# Swapping side chains on a nanobody against Rpo6

The surface this nanobody covered on Rpo6, a DNA-directed RNA polymerase subunit from the TACK group, was made up of a helix, the loop following it and a neighbouring pair of strands. Every structure and binding outcome here came from a computer model, and nothing was measured at the bench.

Target sequence: MSKGNTSSSKFQVKIGPPWLTRFEKARILGIRALQISFGAPVLIPVEESENIDAIKIAERELEMGVLPIVIVRWTPEGRVQDIPLKFLKLSPP

Starting nanobody: QVQLQESGGGLVQAGGSLRLSCAASGRLSDLYLVGWFRQAPGKEREFVTAISGSGGSTNYADSVKGRFTISRDNAKNTAYLQMNSLKPEDTAVYYCAGFTLKIYSDGPPPLYWGQGTQVTVSS

The predicted pose of the binder on its target:
Amino acid sequence: MSKGNTSSSKFQVKIGPPWLTRFEKARILGIRALQISFGAPVLIPVEESENIDAIKIAERELEMGVLPIVIVRWTPEGRVQDIPLKFLKLSPP
Amino acid sequence: QVQLQESGGGLVQAGGSLRLSCAASGRLSDLYLVGWFRQAPGKEREFVTAISGSGGSTNYADSVKGRFTISRDNAKNTAYLQMNSLKPEDTAVYYCAGFTLKIYSDGPPPLYWGQGTQVTVSS
């Protein structure tokens, strides 16, 4: 097997919980909705595409796992971890 | 940090062409989305076009489709806007904007703007 960089089976969340916190979720949705409002390409099919607002589109993109976003967590002690969104559960257990 | 700087604006006659450049001071590959916006005097800033980080997905405002082309060259840390068949209605300050893939749990928004470059299209 070739040496994969960061395979999903080897990734470990070291700062914070292994799920997306409600504050992180709100921030992702707000930022993505802003991008869409500024005309960013939508990453999912929009069936009716007539009146779907940007926040609803962002919610669907998040749930479908198509957002290539990296969450950066840090501690006051100066530790930092970049966590690809795909490695975070969308809800607490 | 990424800083964006536009260039290539100027005065051009209707029907002419201009090519705008947006140079990034950081790695352009760190930008998930790079786009161009414009603001004419007395109007709100409006979307013109955007391109994804891979360059595989583009979006254009209807008013510029078929006339404008966005591209990016990550090796040169530069995005480009080729503007053809220019009209007086295209007169505006053009801004480059970028979003990074990294979102800090608590920090500044991952949105960066250039200072703008003036495009004036005379009839």

Residues are numbered sequentially along each chain, not by an antibody scheme. Every swap was made in the nanobody, and "the parent" means the best design up to that step. The starting design could not be placed on the target with confidence.

## Step 1: Y32R/F99I/L101I

Predicted engagement of the target waned with Y32R/F99I/L101I. Neither this variant, altered in CDR1 and CDR3, nor its parent had a reliable pose, so contacts could not explain the drop.

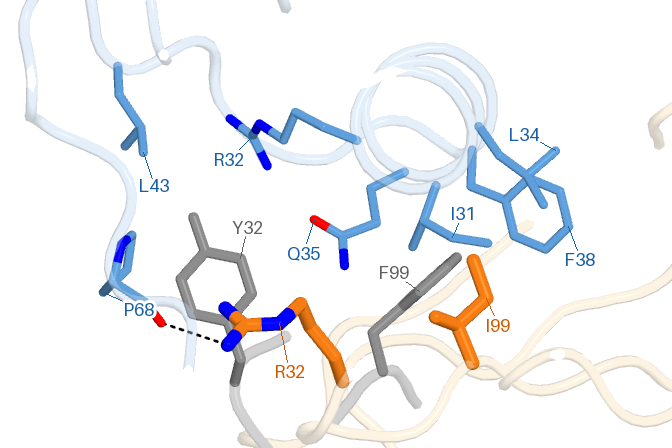
F99I and Y32R near target Ile31, Gln35 and Phe38, with old side chains gray, new ones orange and target residues blue. Each close-up shows one of several predicted models, with close polar atoms joined by dashes; the description keeps to bonds found in a majority of the models.

## Step 2: S52F/D106N

For S52F/D106N, predicted affinity rose sharply, and this became the parent. A defined pose appeared, with Phe52 of CDR2 lying across the target's Phe38, Gly39, Ala40 and Pro41. Asn106 of CDR3 rested against target Trp74 and hydrogen-bonded to it through both backbone and side chain.

An aromatic ring plausibly covered that nonpolar patch better than serine, and a neutral amide is easier to bury than a carboxylate. Neither swap was tried alone, so the credit stayed shared.

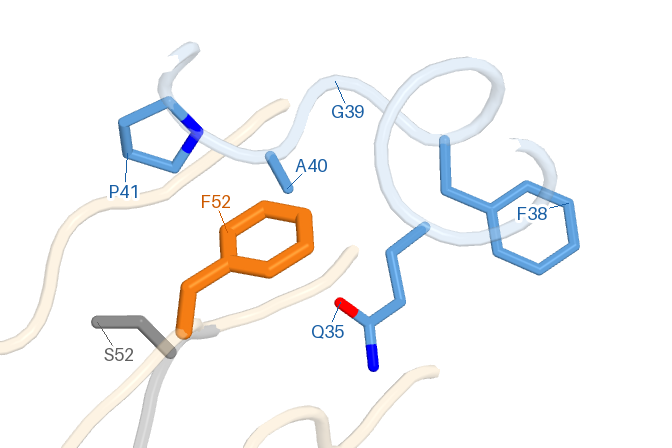
S52F beside target Phe38, Gly39, Ala40 and Pro41, with the old binder laid onto the new pose.

## Step 3: L101S/Y104D

The L101S/Y104D variant's modelled grip was far looser than the parent's. In CDR3, Ser101 kept leucine's backbone pairing with target Val70. Tyr104 had leaned on target Val72 and bonded to Arg27 through its backbone, and Asp104 traded both for a hydrogen bond to Trp74. Both swaps removed nonpolar bulk, so either could have been costly.

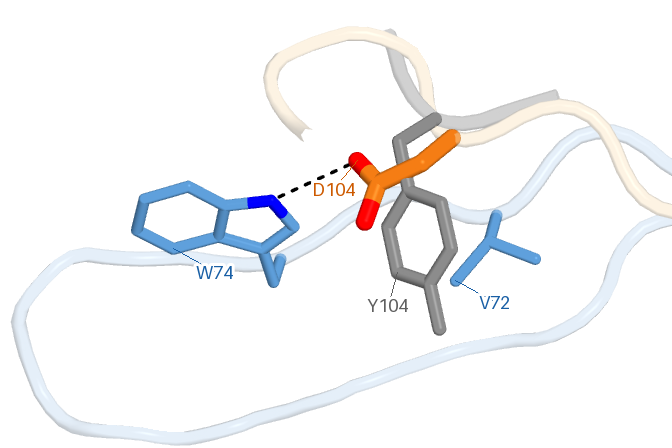
Y104D near target Val72 and Trp74.

## Step 4: T100R/L101F/P109L

With T100R/L101F/P109L, computed engagement fell away steeply. Thr100 had grazed target Gln35, whereas Arg100 found no lasting partner. Phe101 met target Pro68 and Val70 but lost the backbone pairing, and Leu109 reached Ile31 where proline had brushed Arg27.

Contacts around target Phe38 and Gly39 were also reshuffled, and the nanobody's Asn59 lost its hydrogen bond there. The bulkier CDR3 may have shifted the whole binder.

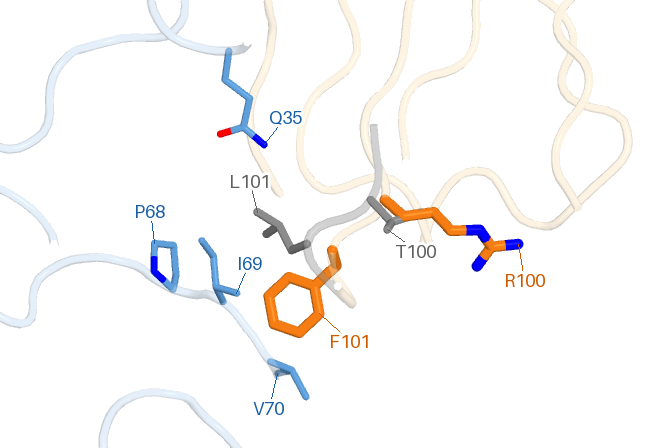
L101F and T100R near target Gln35, Pro68 and Val70.

## Step 5: L101S/Y104H

Expected affinity for L101S/Y104H dropped far below the parent's. His104 reproduced tyrosine's contacts with target Arg27 and Val72, and Ser101 still paired with Val70, so the contacts left the loss unexplained.

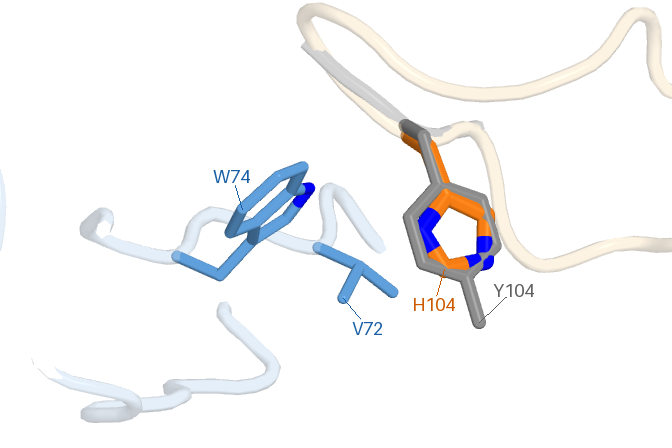
Y104H near target Val72 and Trp74.

## Step 6: F52T/F99L/N106T

F52T/F99L/N106T had a much looser predicted grip, and no dependable pose remained. The swaps removed the ring over the target's loop, the amide at its Trp74, and the Phe99 ring that had lain against its Ile31, Leu34, Gln35 and Phe38. No single swap could be blamed.

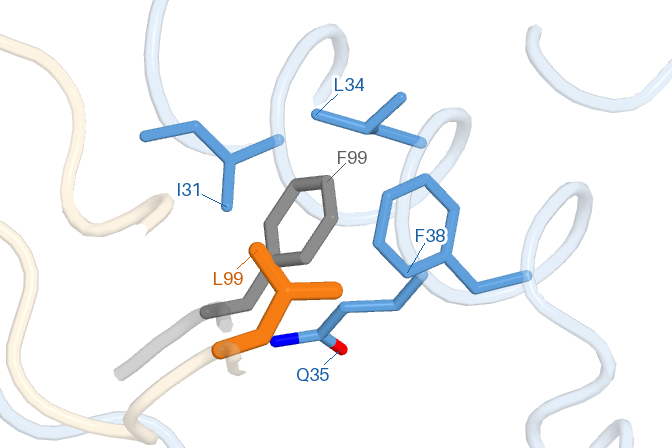
F99L near target Ile31, Leu34, Gln35 and Phe38.

## Step 7: L101S

Modelled engagement waned sharply with L101S alone. The backbone pairing with target Val70 survived, so the contacts showed no cause. Leucine may have supported the shape of CDR3 or shielded that pairing from water. This swap could by itself have accounted for the losses in steps 3 and 5.

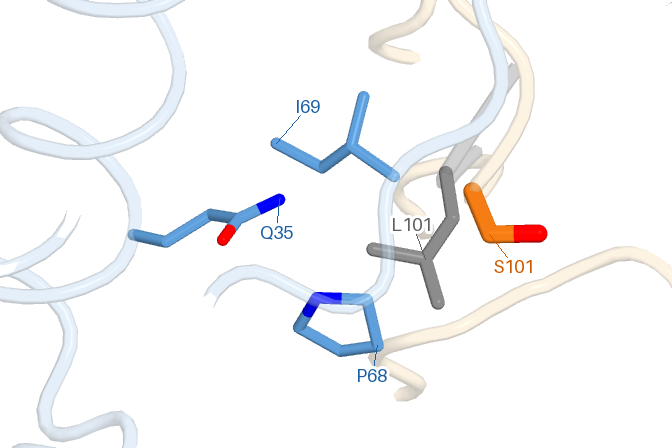
L101S near target Gln35, Pro68 and Ile69.

## Step 8: Y104H/N106L/G107K

For Y104H/N106L/G107K, computed affinity fell a long way. His104 again preserved tyrosine's contacts, while Lys107 kept glycine's backbone bond to target Arg27 and also touched Trp74. Leu106 still met Trp74 but without asparagine's hydrogen bonds. Losing those bonds, or glycine's flexibility, might have been the cost.

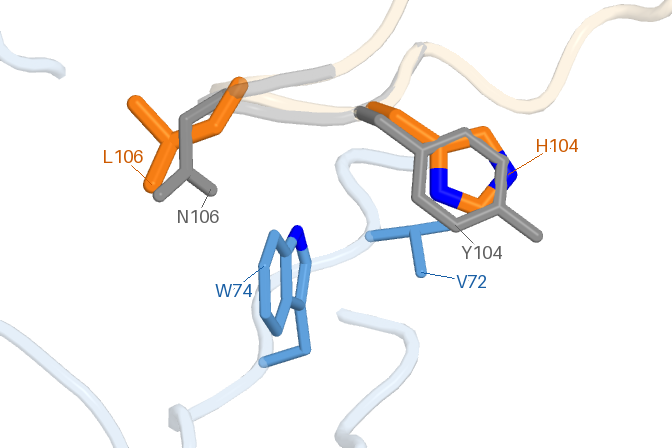
Y104H and N106L near target Val72 and Trp74.

## Step 9: Y32P/Y104F/G107S

The predicted hold of Y32P/Y104F/G107S was far weaker than before, and its placement became uncertain. In the parent, Tyr32 had rested on target Gln35, Tyr104 on Val72, and the backbones at 104 and 107 had bonded to Arg27. Adding proline and removing glycine both restrict a backbone, which could have distorted the loops.

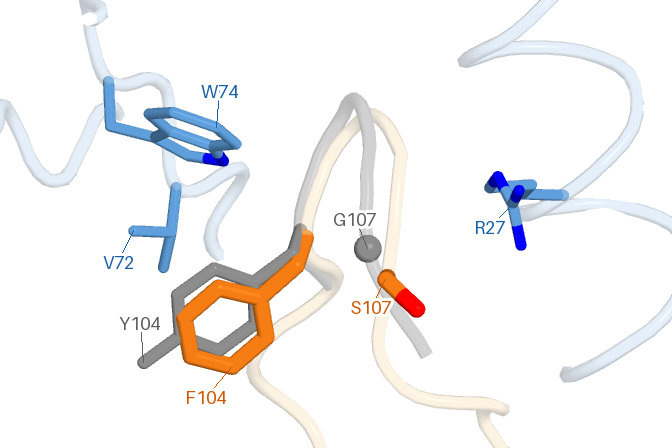
Y104F and G107S near target Arg27, Val72 and Trp74.

## Step 10: F99S/Y104H/P110S

Predicted engagement intensified with F99S/Y104H/P110S, which became the parent. Ser99 gave up phenylalanine's broad contact with the target helix for a hydrogen bond to Gln35. His104 kept the target Arg27 and Val72 contacts and added Trp74, while Ser110 touched Ile31 more lightly than proline had.

A small hydroxyl may have suited the Gln35 amide, though no swap was isolated. Histidine at 104, present in two earlier losses, was evidently acceptable in this company.

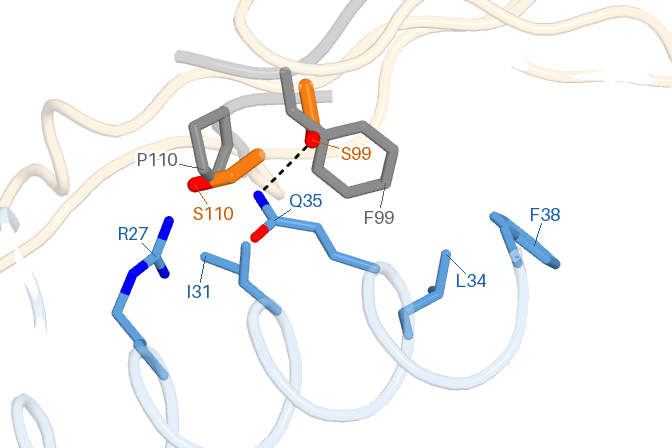
F99S and P110S near target Ile31, Gln35 and Phe38.

## Step 11: F52Y/S57W

For F52Y/S57W, modelled affinity plunged and the pose was no longer trustworthy. Phe52 had covered the target from Phe38 to Pro41, with Ser57 also against Pro41. An extra hydroxyl and a large indole probably crowded this spot, but their effects were not separated.

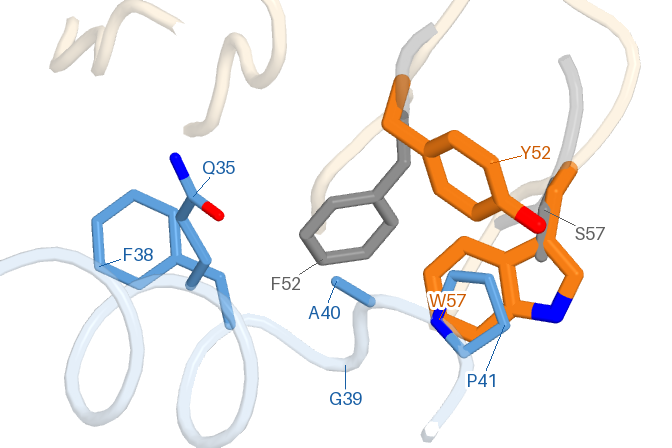
F52Y and S57W near target Phe38, Gly39, Ala40 and Pro41.

## Step 12: L33T/S99G

L33T/S99G was predicted to grip much more loosely. Leu33 of CDR1 had pressed against target Gln35, which threonine only skimmed, and Gly99 had no hydroxyl to bond with it. Both swaps withdrew from the same glutamine, suggesting that it mattered.

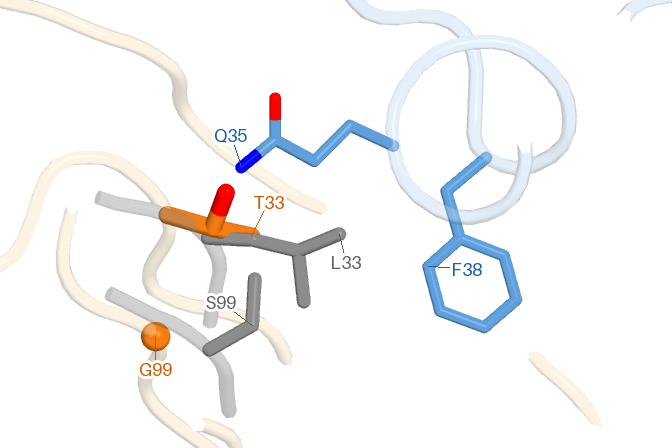
L33T and S99G near target Gln35 and Phe38.

## Step 13: S105I

Computed engagement persisted about unchanged with S105I, and the parent stayed. Ser105 had touched target Glu24 and hydrogen-bonded to the Val72 backbone. Isoleucine dropped that bonding and settled against Phe23, Glu24 and Arg27, so added packing apparently offset the loss.

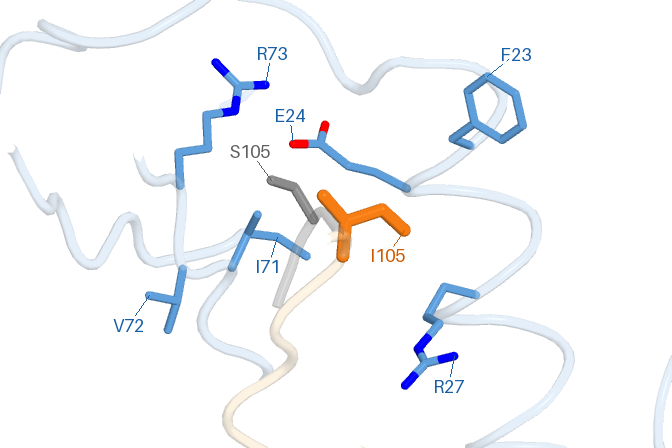
S105I near target Phe23, Glu24, Arg27 and Val72.

## Step 14: Y32V/G107Y

For Y32V/G107Y, predicted affinity fell heavily. Val32 lost tyrosine's contact with target Gln35 and Ala40, and Tyr107 merely brushed Arg27 where glycine's backbone had bonded to it. Phe52 also slid off target Phe38, Gly39 and Ala40 toward Leu43, suggesting that the binder had moved.

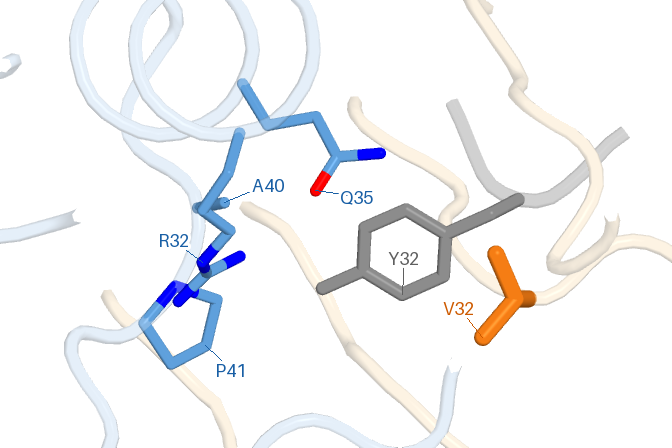
Y32V near target Gln35, Ala40 and Pro41.

## Step 15: P108L

The P108L variant's modelled grip was tighter than before, making it the parent. Leu108 retained proline's backbone bond to target Arg27 and added no contact of its own. Ser105 gained a hydrogen bond to the target's Trp74 backbone and left Glu24, while Lys102 and Ile103 lost touch with Val70 and Ile69, respectively. Removing the rigid proline perhaps let CDR3 settle better along the strand.

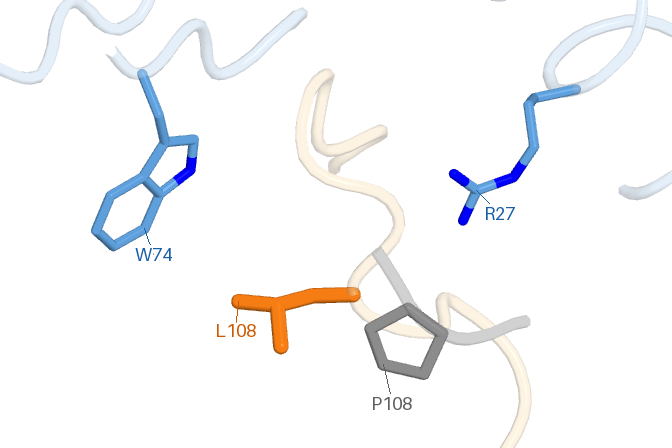
P108L near target Arg27 and Trp74.

## Step 16: Y32R/I103V

Expected engagement collapsed with Y32R/I103V, along with confidence in the pose. Ile103 had nestled among target Arg27, Ile28 and Ile71 while its backbone paired with Val70 and Val72. Valine may have underfilled that site, or arginine may have been a poor substitute for tyrosine against target Gln35 and Ala40.

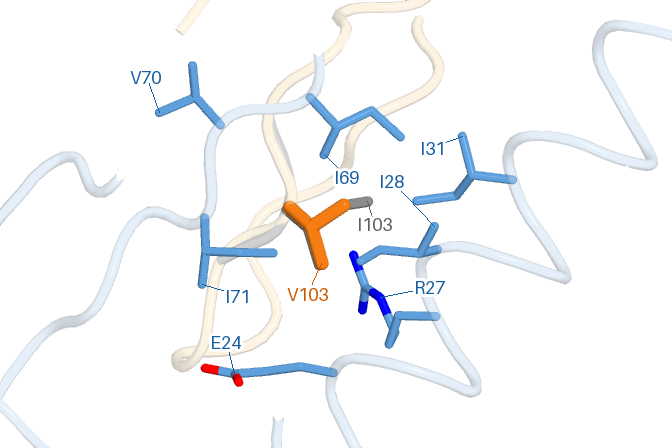
I103V near target Arg27, Ile28, Val70 and Ile71.

## Step 17: L33V

For L33V, computed affinity fell steeply. Leucine had reached target Gln35 and Phe38, but valine only grazed Gln35. Ser57 also lost target Pro41, and Ser99 lost Ile31. As with threonine earlier, a short, β-branched side chain seemed unable to span the gap.

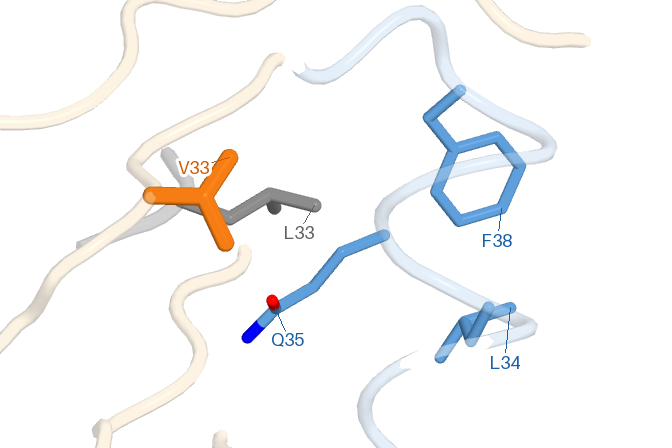
L33V near target Leu34, Gln35 and Phe38.

## Step 18: I103L/N106V

I103L/N106V had a looser predicted grip than the parent. Leu103 kept the backbone pairing and target Ile28, but exchanged Arg27 and Ile71 for Ile31 and Ile69. Val106 touched target Trp74, as asparagine had. His104 and Ser105 lost their hydrogen bonds to Trp74, which a new bond from Ser105 to target Glu24 apparently did not repay.

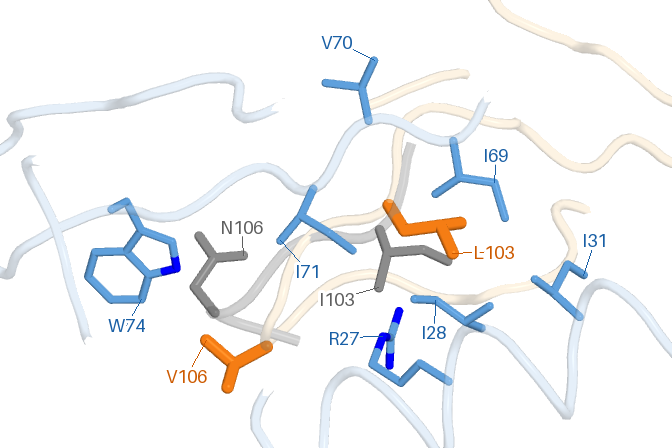
I103L and N106V near target Ile28, Ile31, Ile71 and Trp74.

## Step 19: S105K

Modelled engagement waned with S105K. Lysine kept the backbone pairing with target Val72 but lost serine's contact with Arg73 and its bond to the Trp74 backbone, and His104 lost its Trp74 bond too. Unlike isoleucine in an earlier parent, lysine found no compensating packing at this position, which may explain the difference.

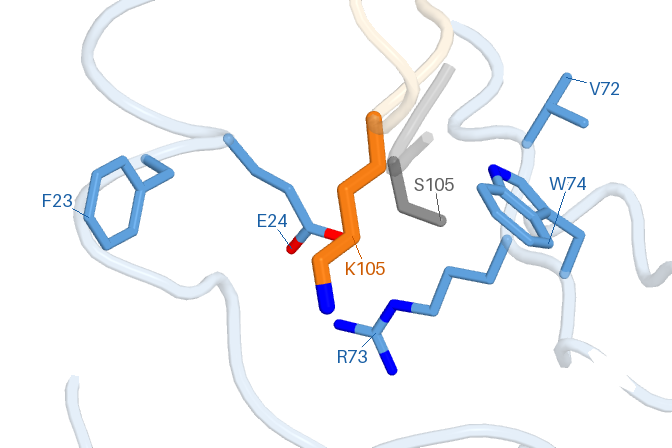
S105K near target Val72, Arg73 and Trp74.

## The resulting design

The best design was the step 15 variant, carrying S52F/F99S/Y104H/D106N/P108L/P110S. It had a confidently modelled interface and was predicted to bind far better than the start.

Final sequence: QVQLQESGGGLVQAGGSLRLSCAASGRLSDLYLVGWFRQAPGKEREFVTAIFGSGGSTNYADSVKGRFTISRDNAKNTAYLQMNSLKPEDTAVYYCAGSTLKIHSNGLPSLYWGQGTQVTVSS

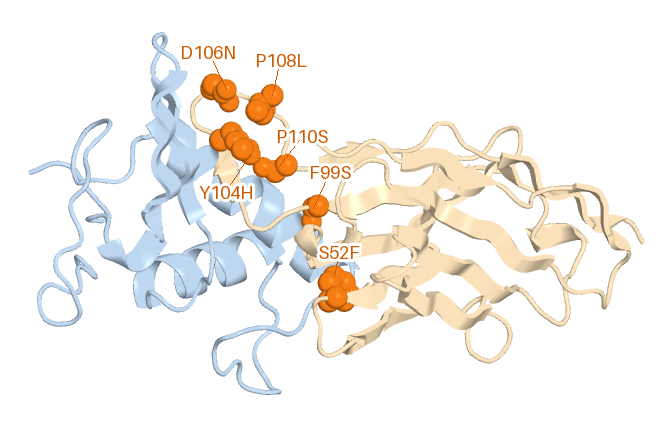
The whole final complex, with the target pale blue, the binder pale orange and side chains that differ from the start as orange spheres.

## What this target wants from a binder

Along the target's strand, the predictions favored a CDR3 that paired its backbone with Val70 and Val72, with isoleucine at 103 filling the space beside Ile28 and Ile71. Leucine at 101 mattered even though its evident contact was through the backbone. The best design also had a salt bridge from Lys102 to target Asp82, and His104, Ser105 and Asn106 around target Trp74. Backbone bonds to target Arg27 came from 104 and 108, and leucine at 108 was preferred to proline.

On the helix and loop, they favored phenylalanine at 52 over target Phe38 to Pro41, with framework Phe37 and Phe47 and CDR2's Asn59 also meeting Phe38. Around target Gln35 they favored Tyr32, the full reach of Leu33 and a hydrogen-bonding serine at 99.

The clearest swaps to avoid were L101S, L33V and S105K, each predicted to weaken binding on its own. Replacing Tyr32, Phe52, Ile103 or Gly107 also always accompanied a loss, but only in combination with other swaps, so those warnings were less certain.